# Side-chain replacements in a nanobody against a CdiI immunity protein

The nanobody covered a largely helical surface of its target, a CdiI immunity protein domain-containing protein, where acidic side chains and lysines lay among exposed hydrophobic residues. All structures and outcomes described here were computed from models of the interface, and none was measured.

Target sequence: MIKLMPDYQCFPLWEYDEFGLVANLNPEDLPISKVLIDKLILWSDMYDETLCLDDPINSAFKSIQDERKFKLLGSELFDLLREELTGQYDVIYQS

Starting nanobody sequence: EVQLVESGGGVVQPGGSLRLSCAASGFSLRFYAIYWYRQAAGIERELIASIISRDNINYVDSVKGRFTISRDNSENTMYLQMNSLRAEDTGLYYCAAGDMTRRDPEPEYWGQGTLVTVSS

Co-folded model of the target and the binder:
Amino acid sequence: MIKLMPDYQCFPLWEYDEFGLVANLNPEDLPISKVLIDKLILWSDMYDETLCLDDPINSAFKSIQDERKFKLLGSELFDLLREELTGQYDVIYQS
Amino acid sequence: EVQLVESGGGVVQPGGSLRLSCAASGFSLRFYAIYWYRQAAGIERELIASIISRDNINYVDSVKGRFTISRDNSENTMYLQMNSLRAEDTGLYYCAAGDMTRRDPEPEYWGQGTLVTVSS
Repeated sequence: MIKLMPDYQCFPLWEYDEFGLVANLNPEDLPISKVLIDKLILWSDMYDETLCLDDPINSAFKSIQDERKFKLLGSELFDLLREELTGQYDVIYQS
Repeated sequence: EVQLVESGGGVVQPGGSLRLSCAASGFSLRFYAIYWYRQAAGIERELIASIISRDNINYVDSVKGRFTISRDNSENTMYLQMNSLRAEDTGLYYCAAGDMTRRDPEPEYWGQGTLVTVSS
């Protein structure tokens, strides 16, 4: 099972089994298209840019428009991952 | 009013350097793949450099090692550093951006171009 979930300074793809977290997955290691890999990397970078190193608890997007675009891309990534990994992995999304 | 505006073009001698800038307004460049195109007289516009993601940066062979594409999302600006310029680099240089939130993120917005002339 693969979870799509953004987190700071790591890949937004997490492998789980019945015992818990197995790995933080590099998109390049999955059987998915280069376009999807590029979008996942960009999405991770967008999230990393919200990190306020001096005050991490107050990390945020610079505007509501940026946050909405981030969520829109997240929804598209979830749909693409389910599409391209059909029959190989179950995919869940946690934004 | 979405806009891309190039600057930094000019006349330079062979072997010289120029840095092109492209400022974006009306949208956040961070959600975009970025591109530089070049058009010489009588030739179709050609892609010369792109950043699709931090792990997908491309150059055509004729500029590889001499040109560097980059971006500064805090300044909402992309750049093209051009070193070791040659006469065949003369042309009109365009920046472009393609929205990565679209299923097919092809270039959608274009600058009007900045002229680079390499001559003695």

Residues were numbered sequentially along each chain, without an antibody numbering scheme. Every replacement was in the binder, and each variant was built on and compared with the running best, initially the starting design.

## Ser53Val + Thr101Arg + Arg103Ser

Ser53Val + Thr101Arg + Arg103Ser was predicted to destabilize the complex severely. In the starting binder, Ser53 of CDR2 hydrogen-bonded to target Asp38, while in CDR3 Thr101 rested against target Lys69 and Arg103 paired with target Glu83. Valine lacks the hydroxyl for that hydrogen bond, and serine cannot form a salt bridge. The variant could not be placed reliably on the target, and the contribution of each replacement remained unknown.

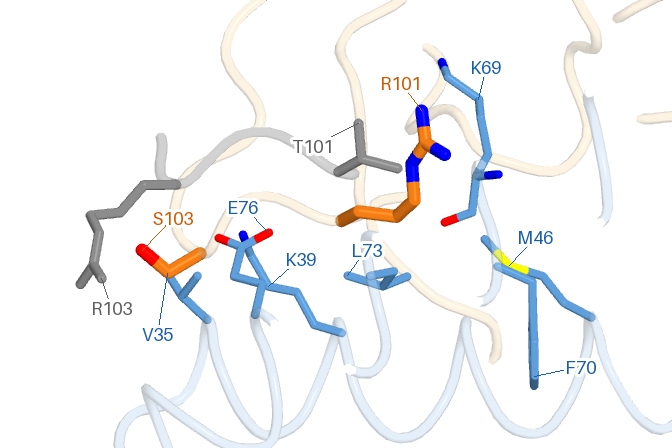
Thr101Arg and Arg103Ser are laid onto the earlier pose near target Lys39, Lys69, Leu73 and Glu76, with old side chains gray, new ones orange and target residues blue. The close-ups each come from a single predicted structure, whose polar contacts are dashed; some don't hold up in repeat predictions, and the text doesn't count them.

## Phe31Tyr + Ser53Glu

With Phe31Tyr + Ser53Glu, the modelled interface deteriorated sharply, leaving no dependable binding mode. Binder Phe31 in CDR1 had lain against target Met46, Asp66 and Lys69, and binder Ser53 against target Asp38 and Ile41. A longer, negatively charged side chain beside target Asp38 may have been repelled, although this pair did not separate the two changes.

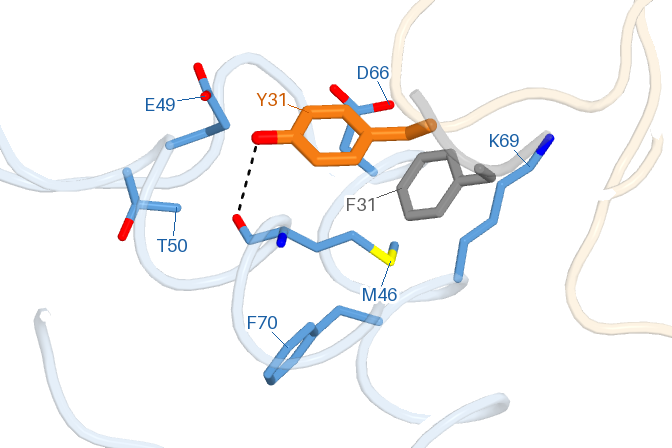
Phe31Tyr is shown with target Met46, Glu49, Asp66, Lys69 and Phe70.

## Phe31Tyr

Phe31Tyr alone was expected to leave affinity about unchanged and was not kept. The ring retained its contacts with target Met46, Asp66 and Lys69, and the added hydroxyl hydrogen-bonded to Asp66. Binder Thr101 also reached target Leu72, and binder Arg103 paired with target Glu76, without evident benefit. This tolerance pointed to Ser53Glu as the likely liability in the preceding variant.

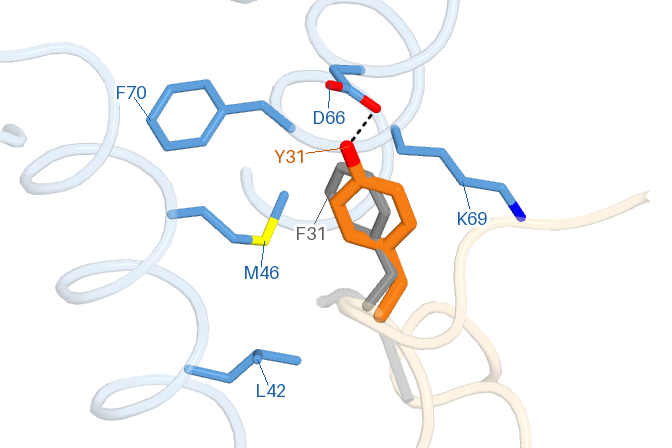
Phe31Tyr is shown among target Leu42, Met46, Asp66, Lys69 and Phe70.

## Thr101Asn

Thr101Asn was expected neither to help nor to hurt, so threonine stayed. The asparagine lay against target Leu72 and Leu73 instead of Lys69, apparently exchanging one resting place for another of similar value.

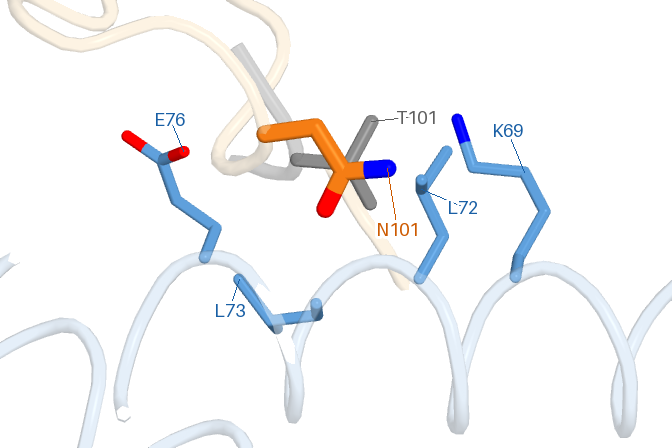
Thr101Asn is shown beside target Lys69, Leu72, Leu73 and Glu76.

## Asn56Asp

Asn56Asp was expected to reduce affinity greatly. Binder Asn56 in CDR2 had touched target Lys34 and hydrogen-bonded to target Asp38, whereas the variant had no trustworthy placement. Aspartate is nearly the same shape as asparagine but exchanges a hydrogen-bond donor for a negative charge. A favorable pairing with target Asp38 therefore probably became a repulsion, which the nearby lysine did not offset.

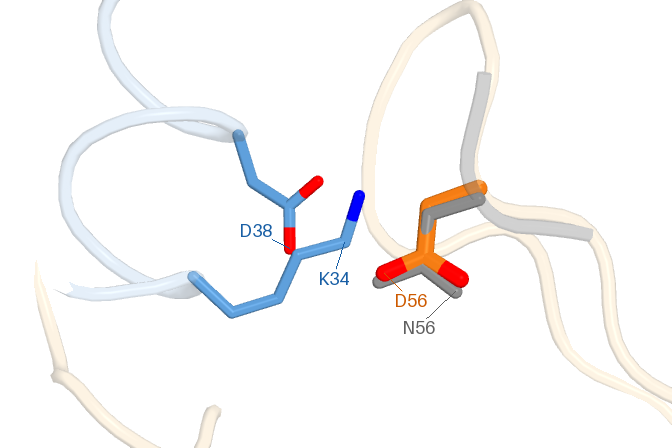
Asn56Asp is laid onto the earlier pose beside target Lys34 and Asp38.

## Arg103Gln

The modelled interface deteriorated with Arg103Gln. The binder's arginine had formed a salt bridge with target Glu83, while the shorter, neutral glutamine only grazed target Val35 and Lys39. Loss of the charge pairing was the likely cause.

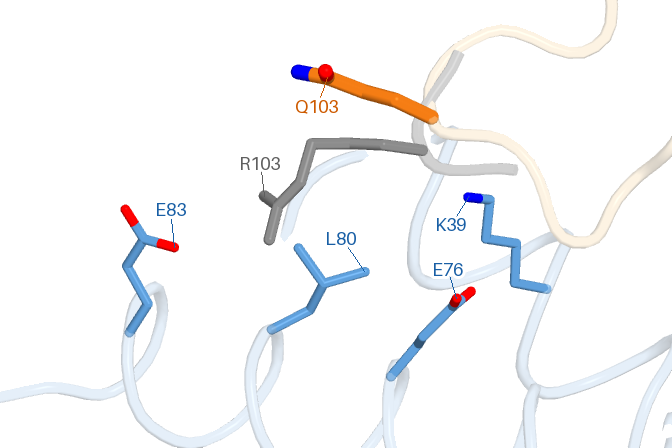
Arg103Gln is shown with target Lys39, Glu76, Leu80 and Glu83.

## Arg54Lys + Met100Asp

Arg54Lys + Met100Asp was expected to hurt badly and yielded no credible complex. Binder Arg54 had lain along target Ile41 and paired with Asp45, and binder Met100 had packed against target Asp38, Lys39 and Leu42. Lysine keeps the charge but loses arginine's broad hydrogen-bonding group, while aspartate brings an acid toward an acidic and hydrophobic site. Either could have contributed.

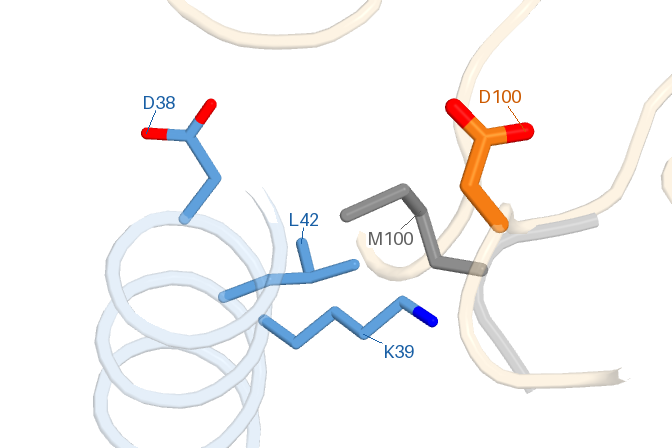
Met100Asp is shown against target Asp38, Lys39 and Leu42.

## Arg30Thr + Arg54His

Arg30Thr + Arg54His was predicted to destabilize the complex. Binder Arg30 in CDR1 and Arg54 in CDR2 had formed salt bridges with target Glu49 and Asp45, respectively. The new arrangement was too uncertain to interpret, but shorter, largely uncharged side chains would plausibly match this acidic stretch less well.

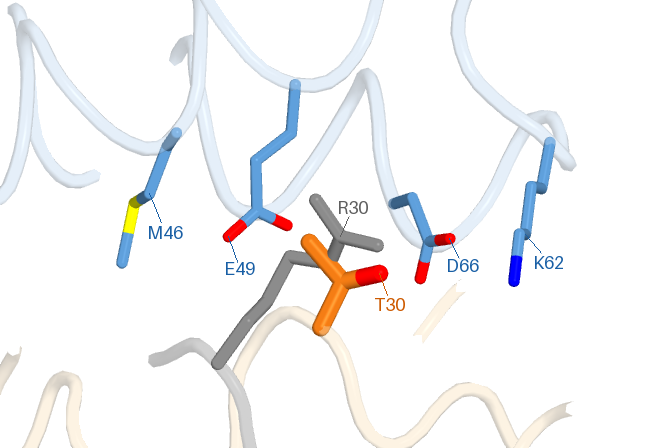
Arg30Thr is shown near target Met46, Glu49, Lys62 and Asp66.

## Asp55Arg

Asp55Arg was expected to enhance affinity, and the variant became the running best. The binder's aspartate in CDR2 had simply leaned on target Ile41. Arginine preserved that contact and extended to a salt bridge with target Glu28. The gain probably came from exchanging a negative charge near an acidic surface for a positive one long enough to find a partner.

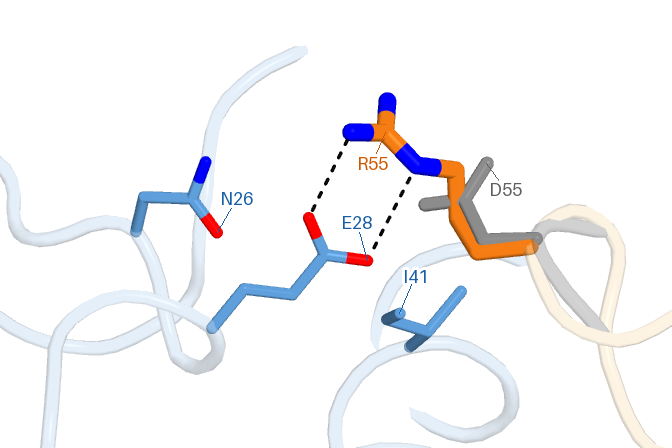
Asp55Arg is shown with target Asn26, Glu28 and Ile41.

## Ser28Arg + Arg30Tyr + Ser53Gly

A large loss of affinity was predicted for Ser28Arg + Arg30Tyr + Ser53Gly, whose position on the target was unresolved. In the running best, binder Ser28 only brushed target Asp66, while binder Arg30 paired with target Glu49 and Asp66 despite the like charge of target Lys62 nearby. Tyrosine cannot supply those salt bridges, and glycine lacks the hydroxyl that Ser53 offered target Asp38. Both losses were plausible causes, but neither was isolated.

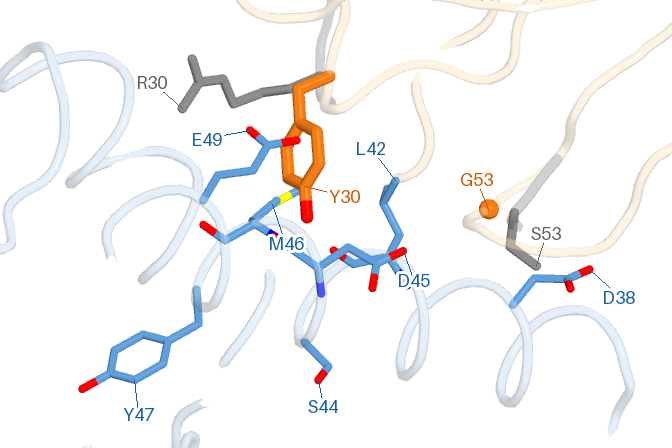
Arg30Tyr and Ser53Gly are laid onto the earlier pose near target Asp38, Leu42, Asp45, Met46 and Glu49.

## Phe31Tyr + Ser53Asn + Gly98Ala

With Phe31Tyr + Ser53Asn + Gly98Ala, the modelled interface improved, and all three joined Asp55Arg in the running best. Binder Asn53 hydrogen-bonded to the backbone of target Asp38 as well as its side chain, and touched target Leu42 in addition to Ile41. Binder Tyr31 again bonded to target Asp66, while position 98 in CDR3 made no consistent target contact before or after.

Nearby, binder Arg54 gained hydrogen bonds to target Ser44 and, through its own backbone, Asp45, and binder Arg55 reached target Phe11. Binder Asn56 lost its packing against target Lys34 and Asp38, and binder Met100 its backbone bond to target Lys39. Since Phe31Tyr had earlier been neutral, a better-seated CDR2 was a reasonable explanation, but the effects of Ser53Asn and Gly98Ala could not be separated.

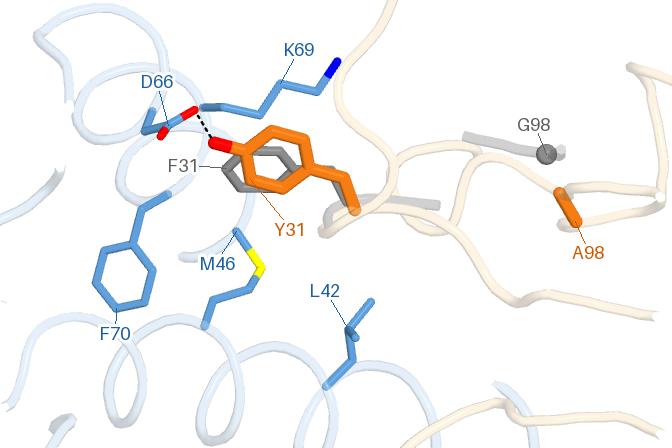
Phe31Tyr and Gly98Ala are shown with target Leu42, Met46, Asp66, Lys69 and Phe70.

## Tyr31Arg + Arg102Trp

Tyr31Arg + Arg102Trp was predicted to be strongly destabilizing, and no well-defined complex emerged. The pair removed the binder's ring from target Met46, Asp66 and Lys69 and placed a bulky indole at binder position 102, whose backbone had bonded to target Lys39. Repulsion by target Lys69 or a disturbed CDR3 conformation could have been responsible.

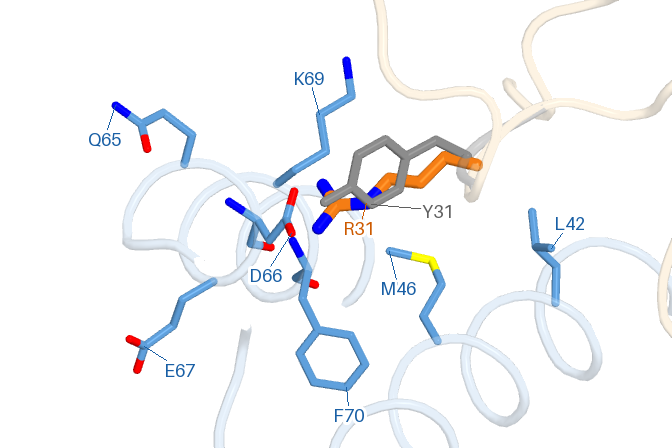
Tyr31Arg is laid onto the earlier pose among target Leu42, Met46, Asp66, Lys69 and Phe70.

## Arg30Asn + Tyr31Gln

Arg30Asn + Tyr31Gln made little difference to predicted stability and was not carried forward. Binder Asn30 gave up the salt bridges with target Glu49 and Asp66 and merely skimmed the surface, while binder Gln31 kept only the contact with target Met46. Binder Thr101 gained a contact with target Leu73. The contacts did not readily explain why these losses cost so little.

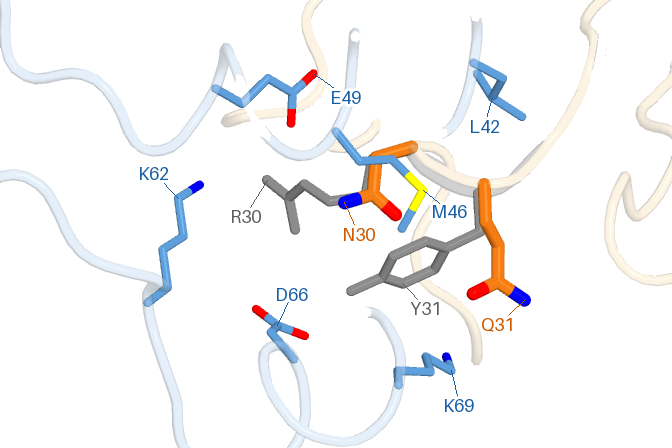
Arg30Asn and Tyr31Gln are shown with target Met46, Glu49, Lys62, Asp66 and Lys69.

## Tyr31Phe + Asn53Thr

Tyr31Phe + Asn53Thr was expected to reduce affinity. Binder Phe31 kept the ring contacts but lost the hydrogen bond to target Asp66. Binder Thr53 touched target Asp38 and Ile41 without reproducing asparagine's hydrogen bonds. Binder Arg54 also lost its hydrogen bonds to target Ser44 and Asp45, as did framework Asn73 to target Glu49. Given the earlier equivalence of the two rings, a poorer fit of branched threonine seemed the likelier cause.

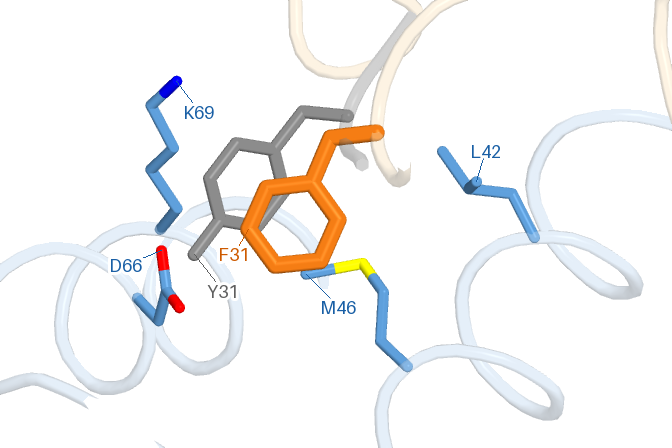
Tyr31Phe is shown against target Leu42, Met46, Asp66 and Lys69.

## Arg55His

Arg55His was expected to hurt. The binder's histidine still lay against target Phe11 and Ile41, but formed a hydrogen bond with target Glu28 in place of the salt bridge. Together with the result for aspartate, this suggested that the position benefited from a positive charge able to reach that glutamate.

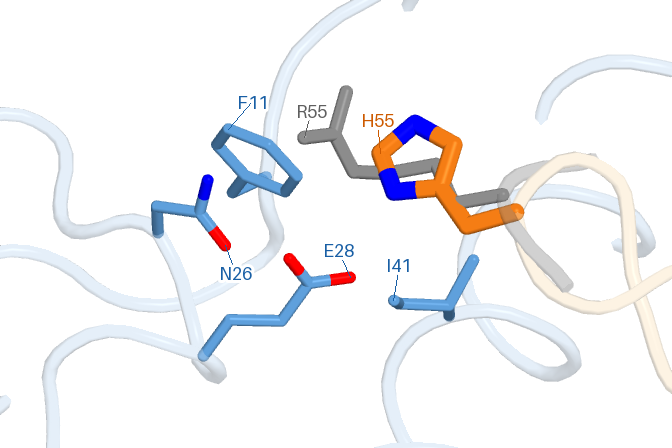
Arg55His is shown with target Phe11, Asn26, Glu28 and Ile41.

## Asn53Asp

The modelled interface deteriorated drastically with Asn53Asp, and the binder could no longer be positioned with confidence. Its asparagine had hydrogen-bonded to both the side chain and backbone of target Asp38. As at binder position 56, turning an amide into a carboxylate probably removed a donor and brought like charges together, here beside the hydrophobic target residues Ile41 and Leu42.

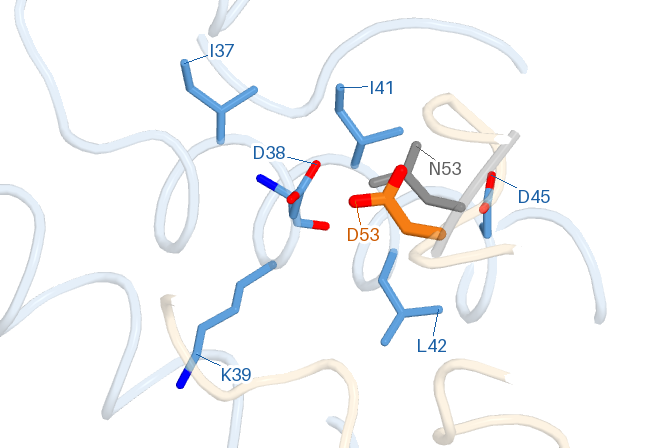
Asn53Asp is laid onto the earlier pose near target Asp38, Ile41, Leu42 and Asp45.

## Tyr31Phe + Pro105Tyr

Tyr31Phe + Pro105Tyr was predicted to stabilize the complex, and both replacements entered the running best. Binder Pro105 in CDR3 had touched target Lys39, whereas tyrosine lay across target Val35 and Asp38 and hydrogen-bonded to the latter. Binder Phe31 stayed against target Met46 and Asp66 but lost the hydrogen bond and the contact with target Lys69.

Binder Asn56, Thr101 and Asp104 gained packing against target Asp38, Leu73 and Val35, respectively. Binder Met100 lost contact with target Asp38, and binder Arg102 its backbone bond to target Lys39. The new tyrosine offered a plausible explanation for the gain, although it was never tested alone.

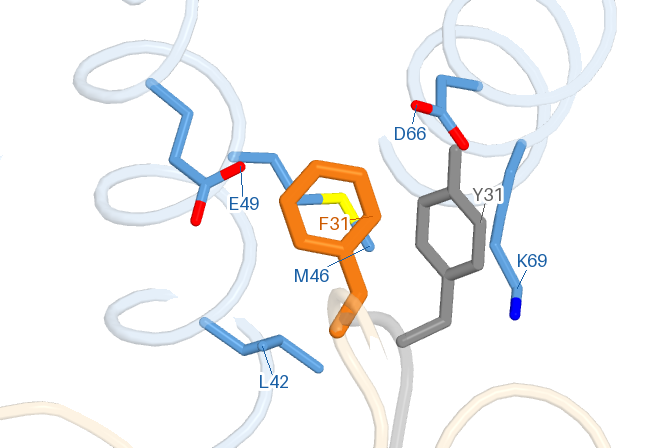
Tyr31Phe is shown with target Leu42, Met46, Glu49, Asp66 and Lys69.

## Ser53Asn + Asp55Arg + Gly98Ala + Pro105Tyr

The last variant was the best overall and differed from the start by Ser53Asn + Asp55Arg + Gly98Ala + Pro105Tyr, position 31 having returned to phenylalanine. Its modelled interface was far better than that of the starting design, although the structure was predicted with only moderate confidence.

Final nanobody sequence: EVQLVESGGGVVQPGGSLRLSCAASGFSLRFYAIYWYRQAAGIERELIASIINRRNINYVDSVKGRFTISRDNSENTMYLQMNSLRAEDTGLYYCAAADMTRRDYEPEYWGQGTLVTVSS

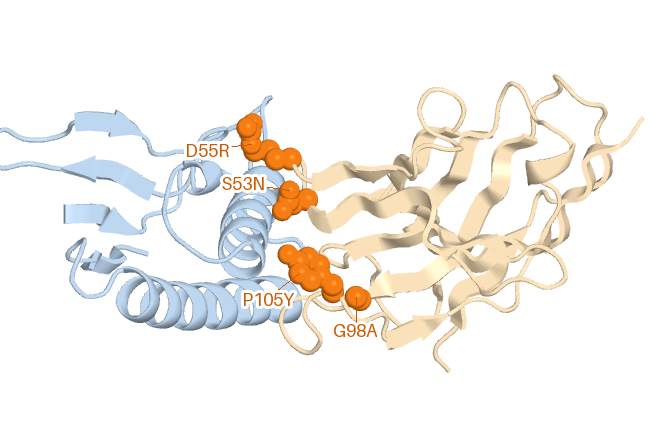
The final complex is shown with the target pale blue, the binder pale orange and the side chains that differ from the start as orange spheres.

The predictions favored an interface centered on CDR2 and the target's helical surface from Asp38 to Asp45. Target Asp38 was best served by neutral hydrogen-bond donors, supplied by binder Asn53, Asn56 and Tyr105. Arginines were favored at binder positions 54 and 55, where they lay against target Ile41 and paired with Asp45 and Glu28, the evidence being most direct for position 55. In CDR3, binder Met100, Thr101 and Tyr105 covered target Leu42, Leu73 and Val35, while binder Asp99 and Asp104, neither of which was varied, paired with target Lys69 and Lys39.

The models allowed more freedom at binder positions 30, 31 and 101, where some neutral polar side chains were tolerated. They disfavored replacing binder Arg55 with histidine or, in the starting design, Arg103 with glutamine. Above all, they argued against acids facing target Asp38, since every variant that placed one at binder position 53, 56 or 100 was predicted to bind far less well.